Designing a minibinder against an anti-sigma factor antagonist

The site considered here, on an anti-sigma factor antagonist from Thermomonosporaceae, poses a problem of mixed chemistry. Its helices display leucine, valine and isoleucine right beside several arginines and a lysine. Nonpolar groups benefit from leaving water, while charged groups pay a price for it, and a binder has to deal with both at once.

The target sequence: MHDNTTRASLFGRSIRGHTVLTISGELDMATTAVLRDRVAAALEDRAMPVIIDLSRVSFCDASGLRMLVAVRRRADAYGCTVALAAPRPNVRKLLRITGLDQVFPIYPTLAQAMPGRVDACGPAVA

The starting design, a 93-residue minibinder: PKPGEKRYQLFLTIGGKTIEVVIGEEGAKLAEEIEKQFPEVTLTAEELEEPENYELKQFGPEFKEVLRSLSEEDVEKVLSISIILFEADEKNN

Here is the predicted structure of the unmutated complex.
């Protein structure tokens, strides 16, 4: 049985003044427990707006969504915003039915989440 | 909503905080079962007059701040309960 899709990984990088966290695989209680240190490391000492790239997330449950909330809480400590990019239809449905679409800006693509360079974090200006 | 379709204002209390959200009839039927599964949670549902004025999944204005203040464990419970409620309402539409 191919079980490699039950694993999850997180890769963080800086792109055009944003911290981009690319998550792959399945987000559930077991995988999010493993990813906690990776999330903390990816955000350490960074004061840039955060984008969570969900394009490679095949499954998500309440534990996975809780991890997204935890990323937001940590970014808030630096005064940085968090946006979500490219959720697949199953994850987009979960975001809608849990009300998290009121908590996060959500964009269809990673590129749309980064319309221009952002050099510093701070309260959003309308 | 469809003619005869009911909407309820749900009050979900956890960790000393209250989340308000609009749910449907199938979600409302699950409230007692959910309270048994999550004994630290209280669910109270009030039927709304003129249900056409309310959207399912309409969270109250304090939802964002309540999520910020809850423990991680309680956040996961809120998210789990929301999924249960709204999947029930969607399967019957």
């Amino acid at each position: 049985m191919h079980d490699n899709t039950t694993r999850a990984s997180l890769f963080g990088r800086s792109i055009r003044g944003h911290t981009v966290l690319t998550i792959s695989g399945e987000l559930d209680m077991a995988t999010t427990a493993v990813l906690r240190d990776r999330v903390a490391a990816a955000l350490e000492d960074r004061a840039m707006p955060v984008i969570i790239d969900l394009s490679r997330v095949s499954f998500c449950d309440a534990s996975g969504l809780r991890m997204l909330v935890a990323v937001r809480r940590r970014a808030d400590a630096y005064g940085c915003t968090v946006a979500l990019a490219a959720p697949r239809p199953n994850v987009r449905k979960l975001l809608r039915i849990t009300g998290l679409d009121q908590v996060f800006p959500i964009y269809p693509t990673l590129a749309q989440a980064m319309p221009g360079r952002v050099d510093a974090c701070g309260p959003a200006v309308a | 909503p469809k003619p005869g379709e009911k909407r309820y204002q749900l009050f979900l209390t956890i960790g000393g905080k209250t989340i308000e959200v609009v749910i449907g009839e199938e979600g409302a039927k699950l409230a007692e079962e959910i309270e048994k599964q999550f004994p630290e949670v209280t669910l109270t549902a009030e039927e709304l007059e003129e249900p056409e004025n309310y959207e399912l999944k309409q969270f109250g204005p304090e939802f964002k701040e309540v999520l910020r203040s809850l423990s991680e464990e309680d956040v996961e419970k809120v998210l789990s309960i929301s999924i249960i409620l709204f999947e029930a309402d969607e399967k019957n539409n």

All structures and binding effects described here come from computation, and none has been measured in a laboratory. Each variant is made from the best design so far, called the reference, and compared with it. Substitutions are always in the binder, and the starting design is the first reference.

Q: R68, in the binder's second helix, forms a salt bridge with target D76 but also lies near the positive charge of target R72. What does R68E do?

A: It is predicted to strengthen binding, and the variant becomes the reference. E68 reverses the arrangement, pairing with target R72 while sitting near the negative D76. One attraction and one repulsion remain, so the gain may reflect how well an acid suits the arginine-rich surroundings.

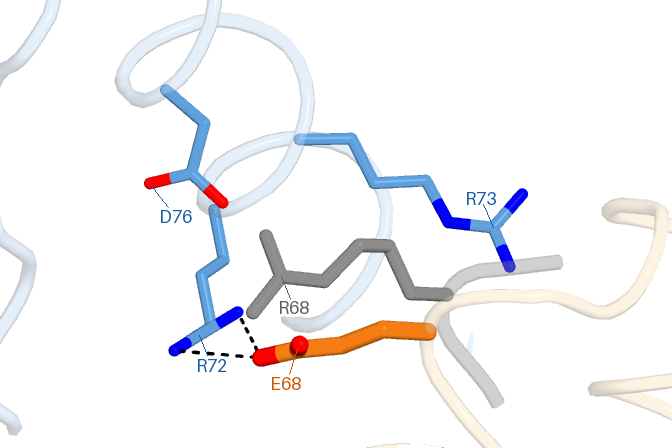
R68E beside target R72, R73 and D76, with the old side chain in gray, the new one in orange and target residues in blue. Dashes in these pictures mark polar contacts in a single prediction; only those that persist from model to model count as bonds in the text.

Q: Binder F59, in a loop, rests against target I97, T98 and G99, while E72, in the third helix, forms salt bridges with target R36 and R66. How does F59D/E72W fare?

A: The pair is predicted to be severely damaging. D59 only grazes target Q102, and W72 lies against target V69, A70 and R73 without the salt bridges. Binder Q58 picks up the contact with target T98 and G99, evidently without making up the loss. This variant alone cannot divide the blame between its substitutions.

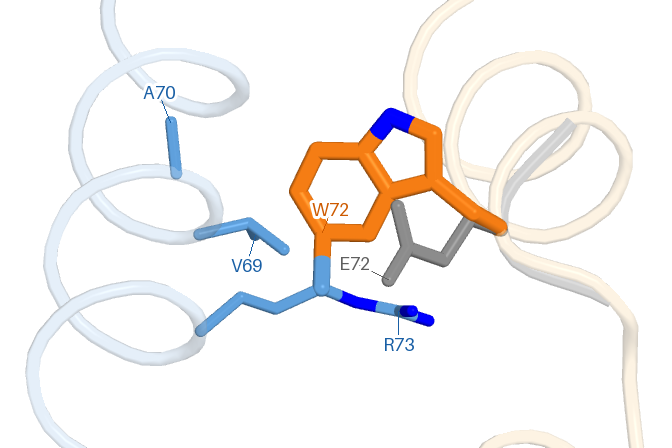
E72W with target V69, A70 and R73, the old binder overlaid on the new pose.

Q: V75, in the binder's third helix, sits against target V69. What happens with the longer side chain of V75M?

A: The variant scores below the reference. M75 still touches target V69, but binder L67 loses its backbone hydrogen bond to target R73. The extra length probably disturbs a close fit.

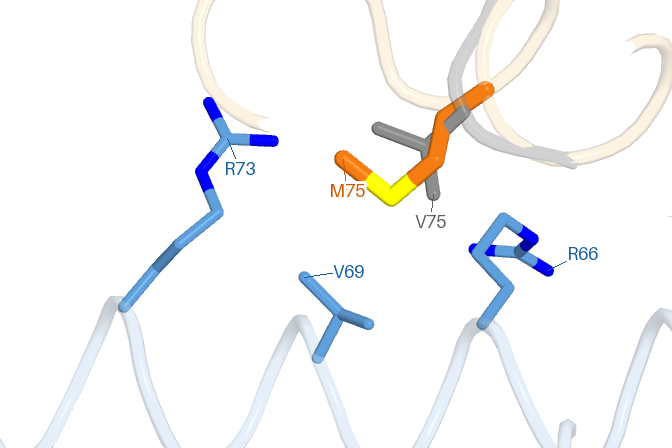
V75M with target R66, V69 and R73.

Q: Further along that helix, I83 nestles among target A62, L94 and T98. What is the effect of I83T?

A: It is expected to reduce affinity. Of those partners, T83 keeps only L94. Threonine is smaller and more polar than isoleucine and likely fills this largely nonpolar spot poorly. New contacts from binder K57 and E90 to target R96 do not compensate.

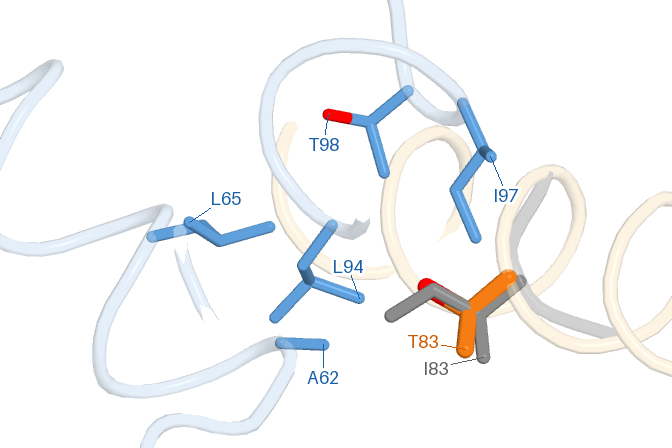
I83T among target A62, L65, L94, I97 and T98.

Q: Binder G60, in the loop, only brushes target Q102, and F86, in the third helix, leans on target K93 and I97. What comes of G60Q/F86Y?

A: The combination is computed to be favorable, and both substitutions join R68E in the reference. Q60 makes a backbone hydrogen bond to target Q102, while Y86 keeps the old ring's partners. Replacing a flexible glycine may steady the loop, though neither change can be credited separately.

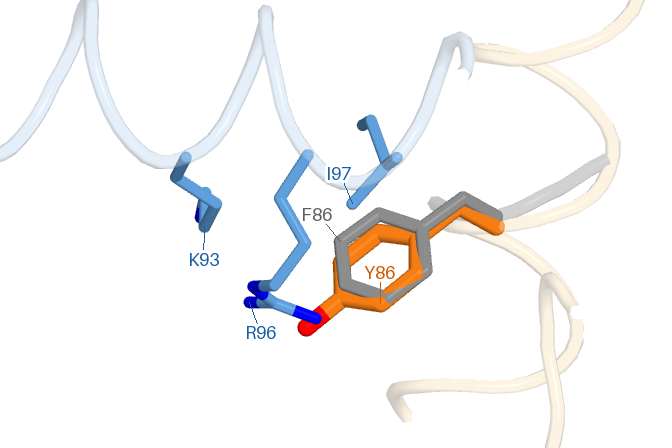
F86Y with target K93, R96 and I97.

Q: Binder Y86 now lies against target K93 and I97. How does Y86H compare?

A: It is predicted to be tolerated, with no clear gain, so the reference keeps Y86. Histidine touches the same target residues, which suggests that a smaller, more polar ring can do the job here.

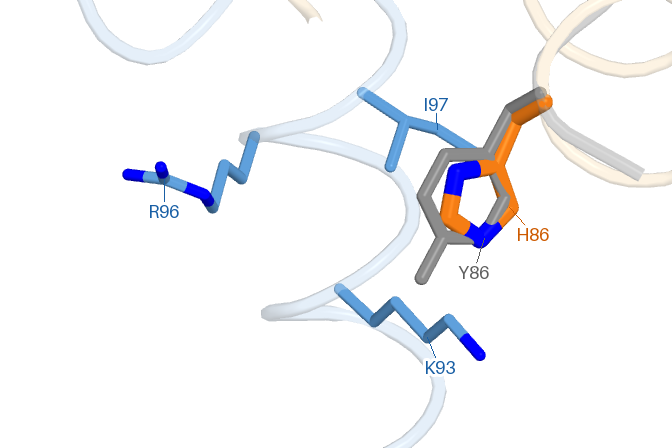
Y86H with target K93, R96 and I97.

Q: F63, in the binder's second helix, covers target T98, G99 and V103, and binder V75 meets target V69. What does F63T/V75A do?

A: This variant scores far below the reference. No reliable bound arrangement emerges, so its contacts cannot be described. Shrinking both side chains plausibly removes too much nonpolar surface, but the share of each is unknown.

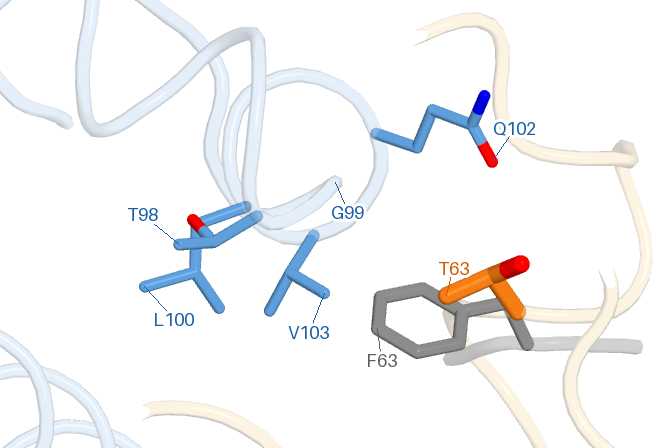
F63T with target T98, G99, L100, Q102 and V103.

Q: Binder E72 pairs with target R36 and R66. What does E72W do on its own?

A: It is predicted to weaken binding greatly. W72 rests against target R66, and both salt bridges are gone. A large neutral ring appears to be a poor replacement for a negative charge beside these arginines, even with binder F59 intact.

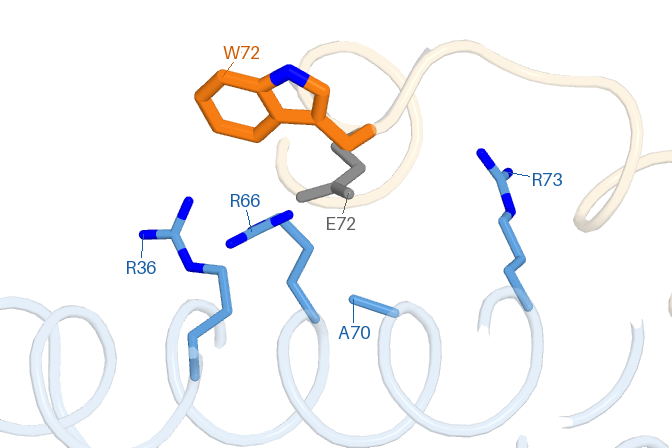
E72W with target R36, R66, A70 and R73.

Q: The neighboring binder residue, E73, makes only marginal contact with target R66. What about E73D?

A: The change is computed to be neutral and is not kept. D73 does form a salt bridge with target R66, but that arginine already has binder E72 and E76 as partners, so another acid may add little.

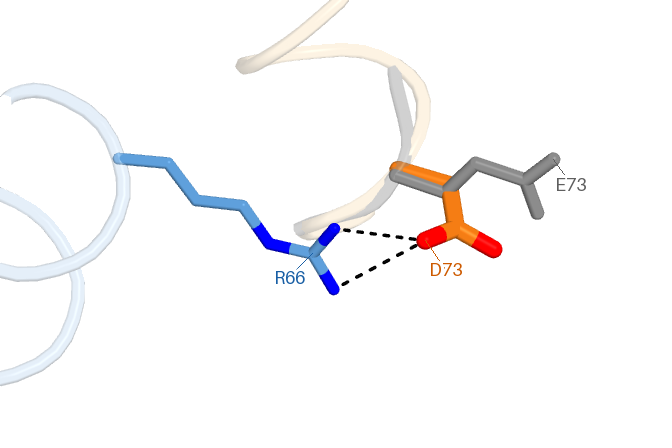
E73D beside target R66.

Q: Binder K64, in the second helix, touches target V103 and sits near the like-charged target R72. Binder E68 pairs with that arginine and makes a backbone hydrogen bond to target R73. How does K64D/E68Y fare?

A: It scores about level with the reference, which stays as it is. D64 takes over the salt bridge to target R72 and still touches V103. Y68 keeps the backbone bond, lies along target R73 and hydrogen-bonds to target D76, while binder F63 loses contact with target T98. The salt bridge has essentially moved, which may explain the even result.

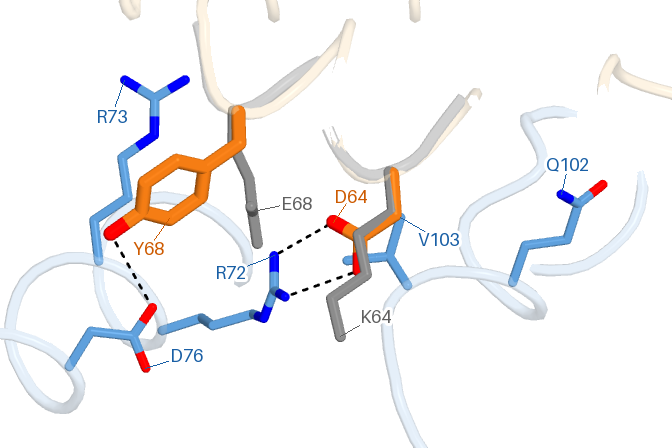
K64D/E68Y with target R72, R73, D76, Q102 and V103.

Q: L70, in the loop between the binder's second and third helices, hydrogen-bonds through its backbone to target R73. What follows from L70E?

A: The substitution is computed to be strongly unfavorable. Its own backbone bond survives, but those from binder Q60 to target Q102 and binder E68 to target R73 disappear, as does the contact of binder F63 with target T98. Such scattered losses suggest that the leucine helps hold the binder in shape.

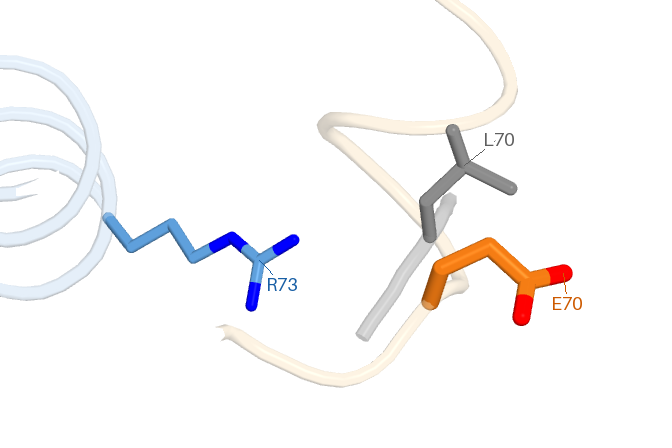
L70E beside target R73.

Q: Binder E68 has a salt bridge to target R72 and a backbone hydrogen bond to target R73. Does the shorter acid of E68D make a difference?

A: It is predicted to be tolerated, with about the same result, and E68 stays. D68 holds the salt bridge, although the backbone bond is lost, as is the pairing of binder E72 with target R66. Charge seems to matter more than reach at position 68.

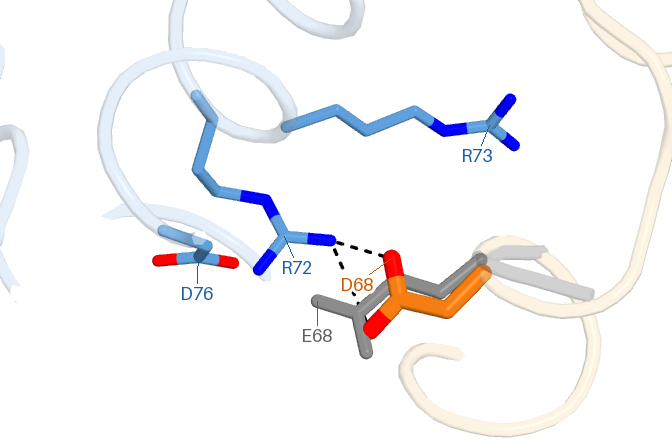
E68D with target R72, R73 and D76.

Q: Binder Q60 engages target Q102 through a backbone hydrogen bond. What is the result of Q60I?

A: Binding is predicted to weaken. I60 makes the same bond, so the contacts do not explain the result. One possibility is that a branched, nonpolar side chain suits this loop less well.

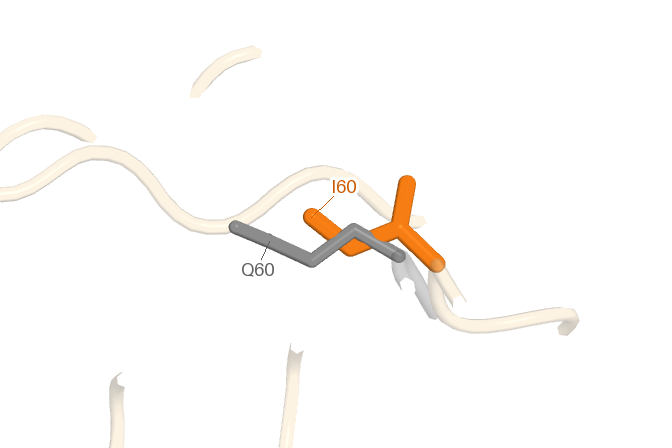
Q60I, with no target residue near enough to be drawn.

Q: Binder V75 is in contact with target V69. What happens with V75R?

A: It is expected to reduce affinity sharply. The binder shifts on the target, leaving R75 against target V103 and near the positive R72. New salt bridges form, but binder F63 loses target T98 and V103, and binder Q60 loses its hydrogen bond. Together with V75M, this points to a spot that suits a compact nonpolar residue.

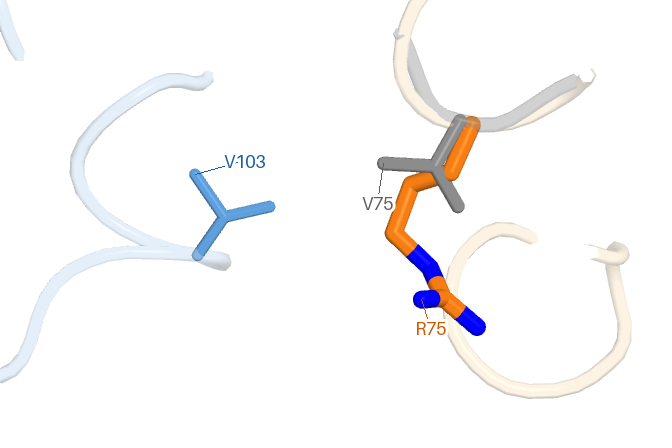
V75R with target V103, the old binder overlaid on the new pose.

Q: The ring of binder F63 lies over target T98, G99 and V103. What does adding a hydroxyl with F63Y do?

A: The computed effect is neutral, and F63 remains. Y63 still touches target T98 and G99 and adds a hydrogen bond to the T98 backbone, but no longer contacts V103. The gain and the loss may cancel.

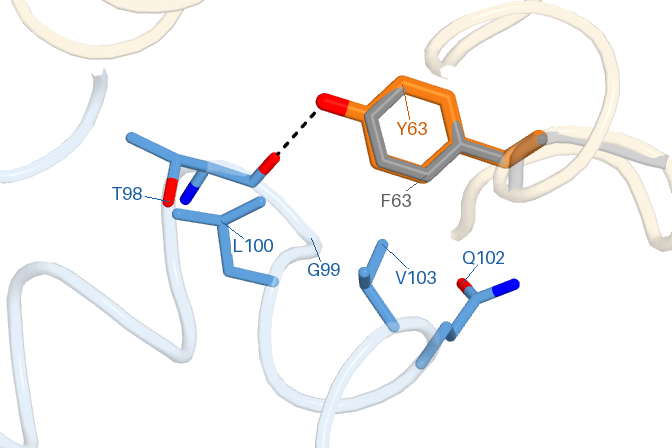
F63Y with target T98, G99, L100, Q102 and V103.

Q: Binder K64 lies by target V103 and R72, and binder E68 engages target R72 and R73. How does K64D/E68Q compare?

A: The pair is predicted to be tolerated without benefit, and is not carried forward. D64 again pairs with target R72 and touches V103, while Q68 hydrogen-bonds to target R73. As with K64D/E68Y, it appears that the acid facing target R72 can come from either position.

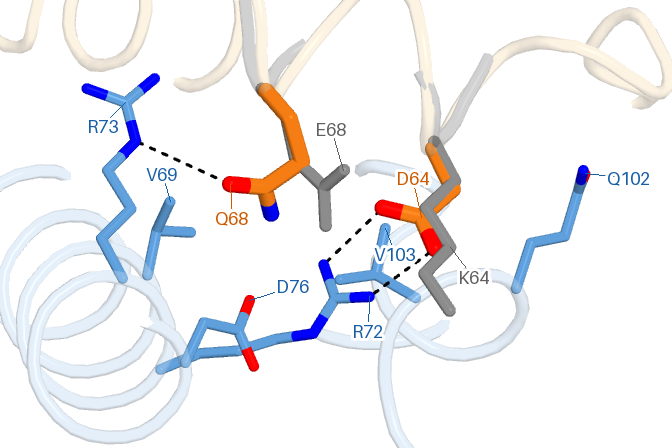
K64D/E68Q with target V69, R72, R73, D76, Q102 and V103.

Q: Binder K57, a loop residue, rests on target I97. What is the effect of K57S?

A: It is predicted to be advantageous and enters the reference. S57 keeps the contact with target I97 and adds a hydrogen bond to its backbone. That bond is a likely contributor, and removing a positive charge from the neighborhood of target R96 may also help.

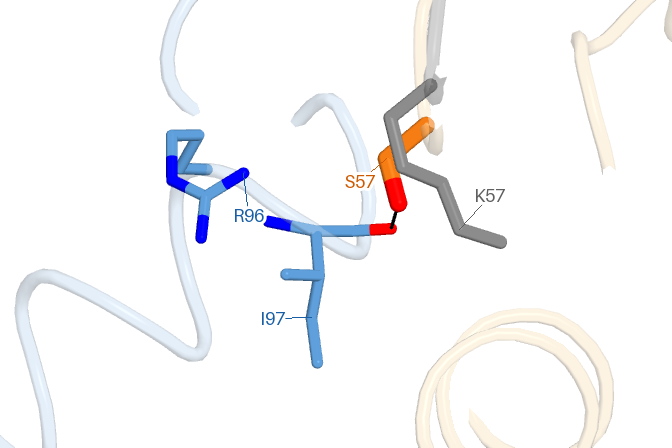
K57S with target R96 and I97.

Q: Binder F59 lies against target T98 and G99. What does F59N do?

A: The variant scores far below the reference. N59 finds no lasting contact with the target. Binder Q60 also loses its hydrogen bond to target Q102, and binder E90 its salt bridge to target K93. The ring probably anchors the loop, consistent with how little contact aspartate makes at this position.

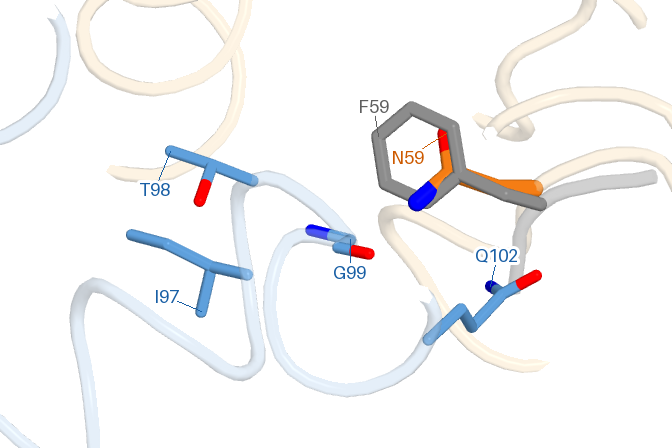
F59N with target I97, T98, G99 and Q102.

The best design overall is K57S/G60Q/R68E/F86Y. It scores far above the starting design, and its interface is predicted with confidence.

Its sequence: PKPGEKRYQLFLTIGGKTIEVVIGEEGAKLAEEIEKQFPEVTLTAEELEEPENYELSQFQPEFKEVLESLSEEDVEKVLSISIILYEADEKNN

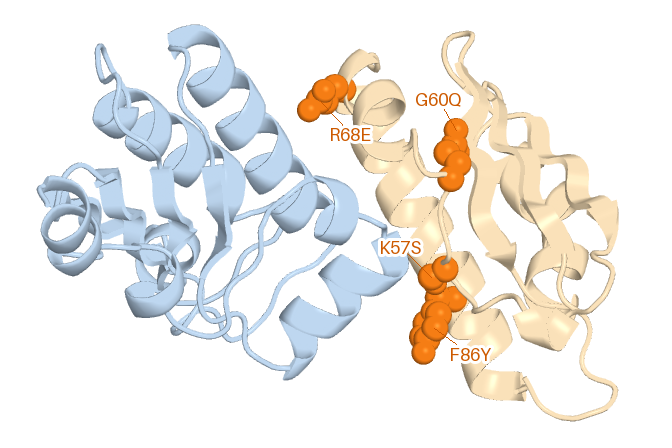
The final complex, with the target in pale blue, the binder in pale orange and the side chains that differ from the start as orange spheres.

Against this target, the predictions favor a closely fitted nonpolar center. Aromatic rings at binder positions 59 and 63 cover target T98 and G99, with phenylalanine or tyrosine acceptable at 63. A compact valine at 75 meets target V69, and isoleucine at 83 reaches target A62, L94 and T98. Binder L79, which is never varied, sits between them against target L65 and L100. At 86, either tyrosine or histidine serves against target K93 and I97.

Around that center, the predictions favor well-placed acids: glutamate at binder position 72 for target R36 and R66, and an acid at 68 or 64 for target R72. Binder E76 and E90, also untested, pair with target R66 and K93, respectively. In the loop, serine is preferred to lysine at 57, and glutamine to isoleucine at 60. The changes to avoid are small polar residues at 59 or 83, longer side chains at 75, shrinking 63 and 75 together, tryptophan at 72 and arginine at 68. Negative charge is not favored everywhere, either: at position 70, leucine fares far better than glutamate.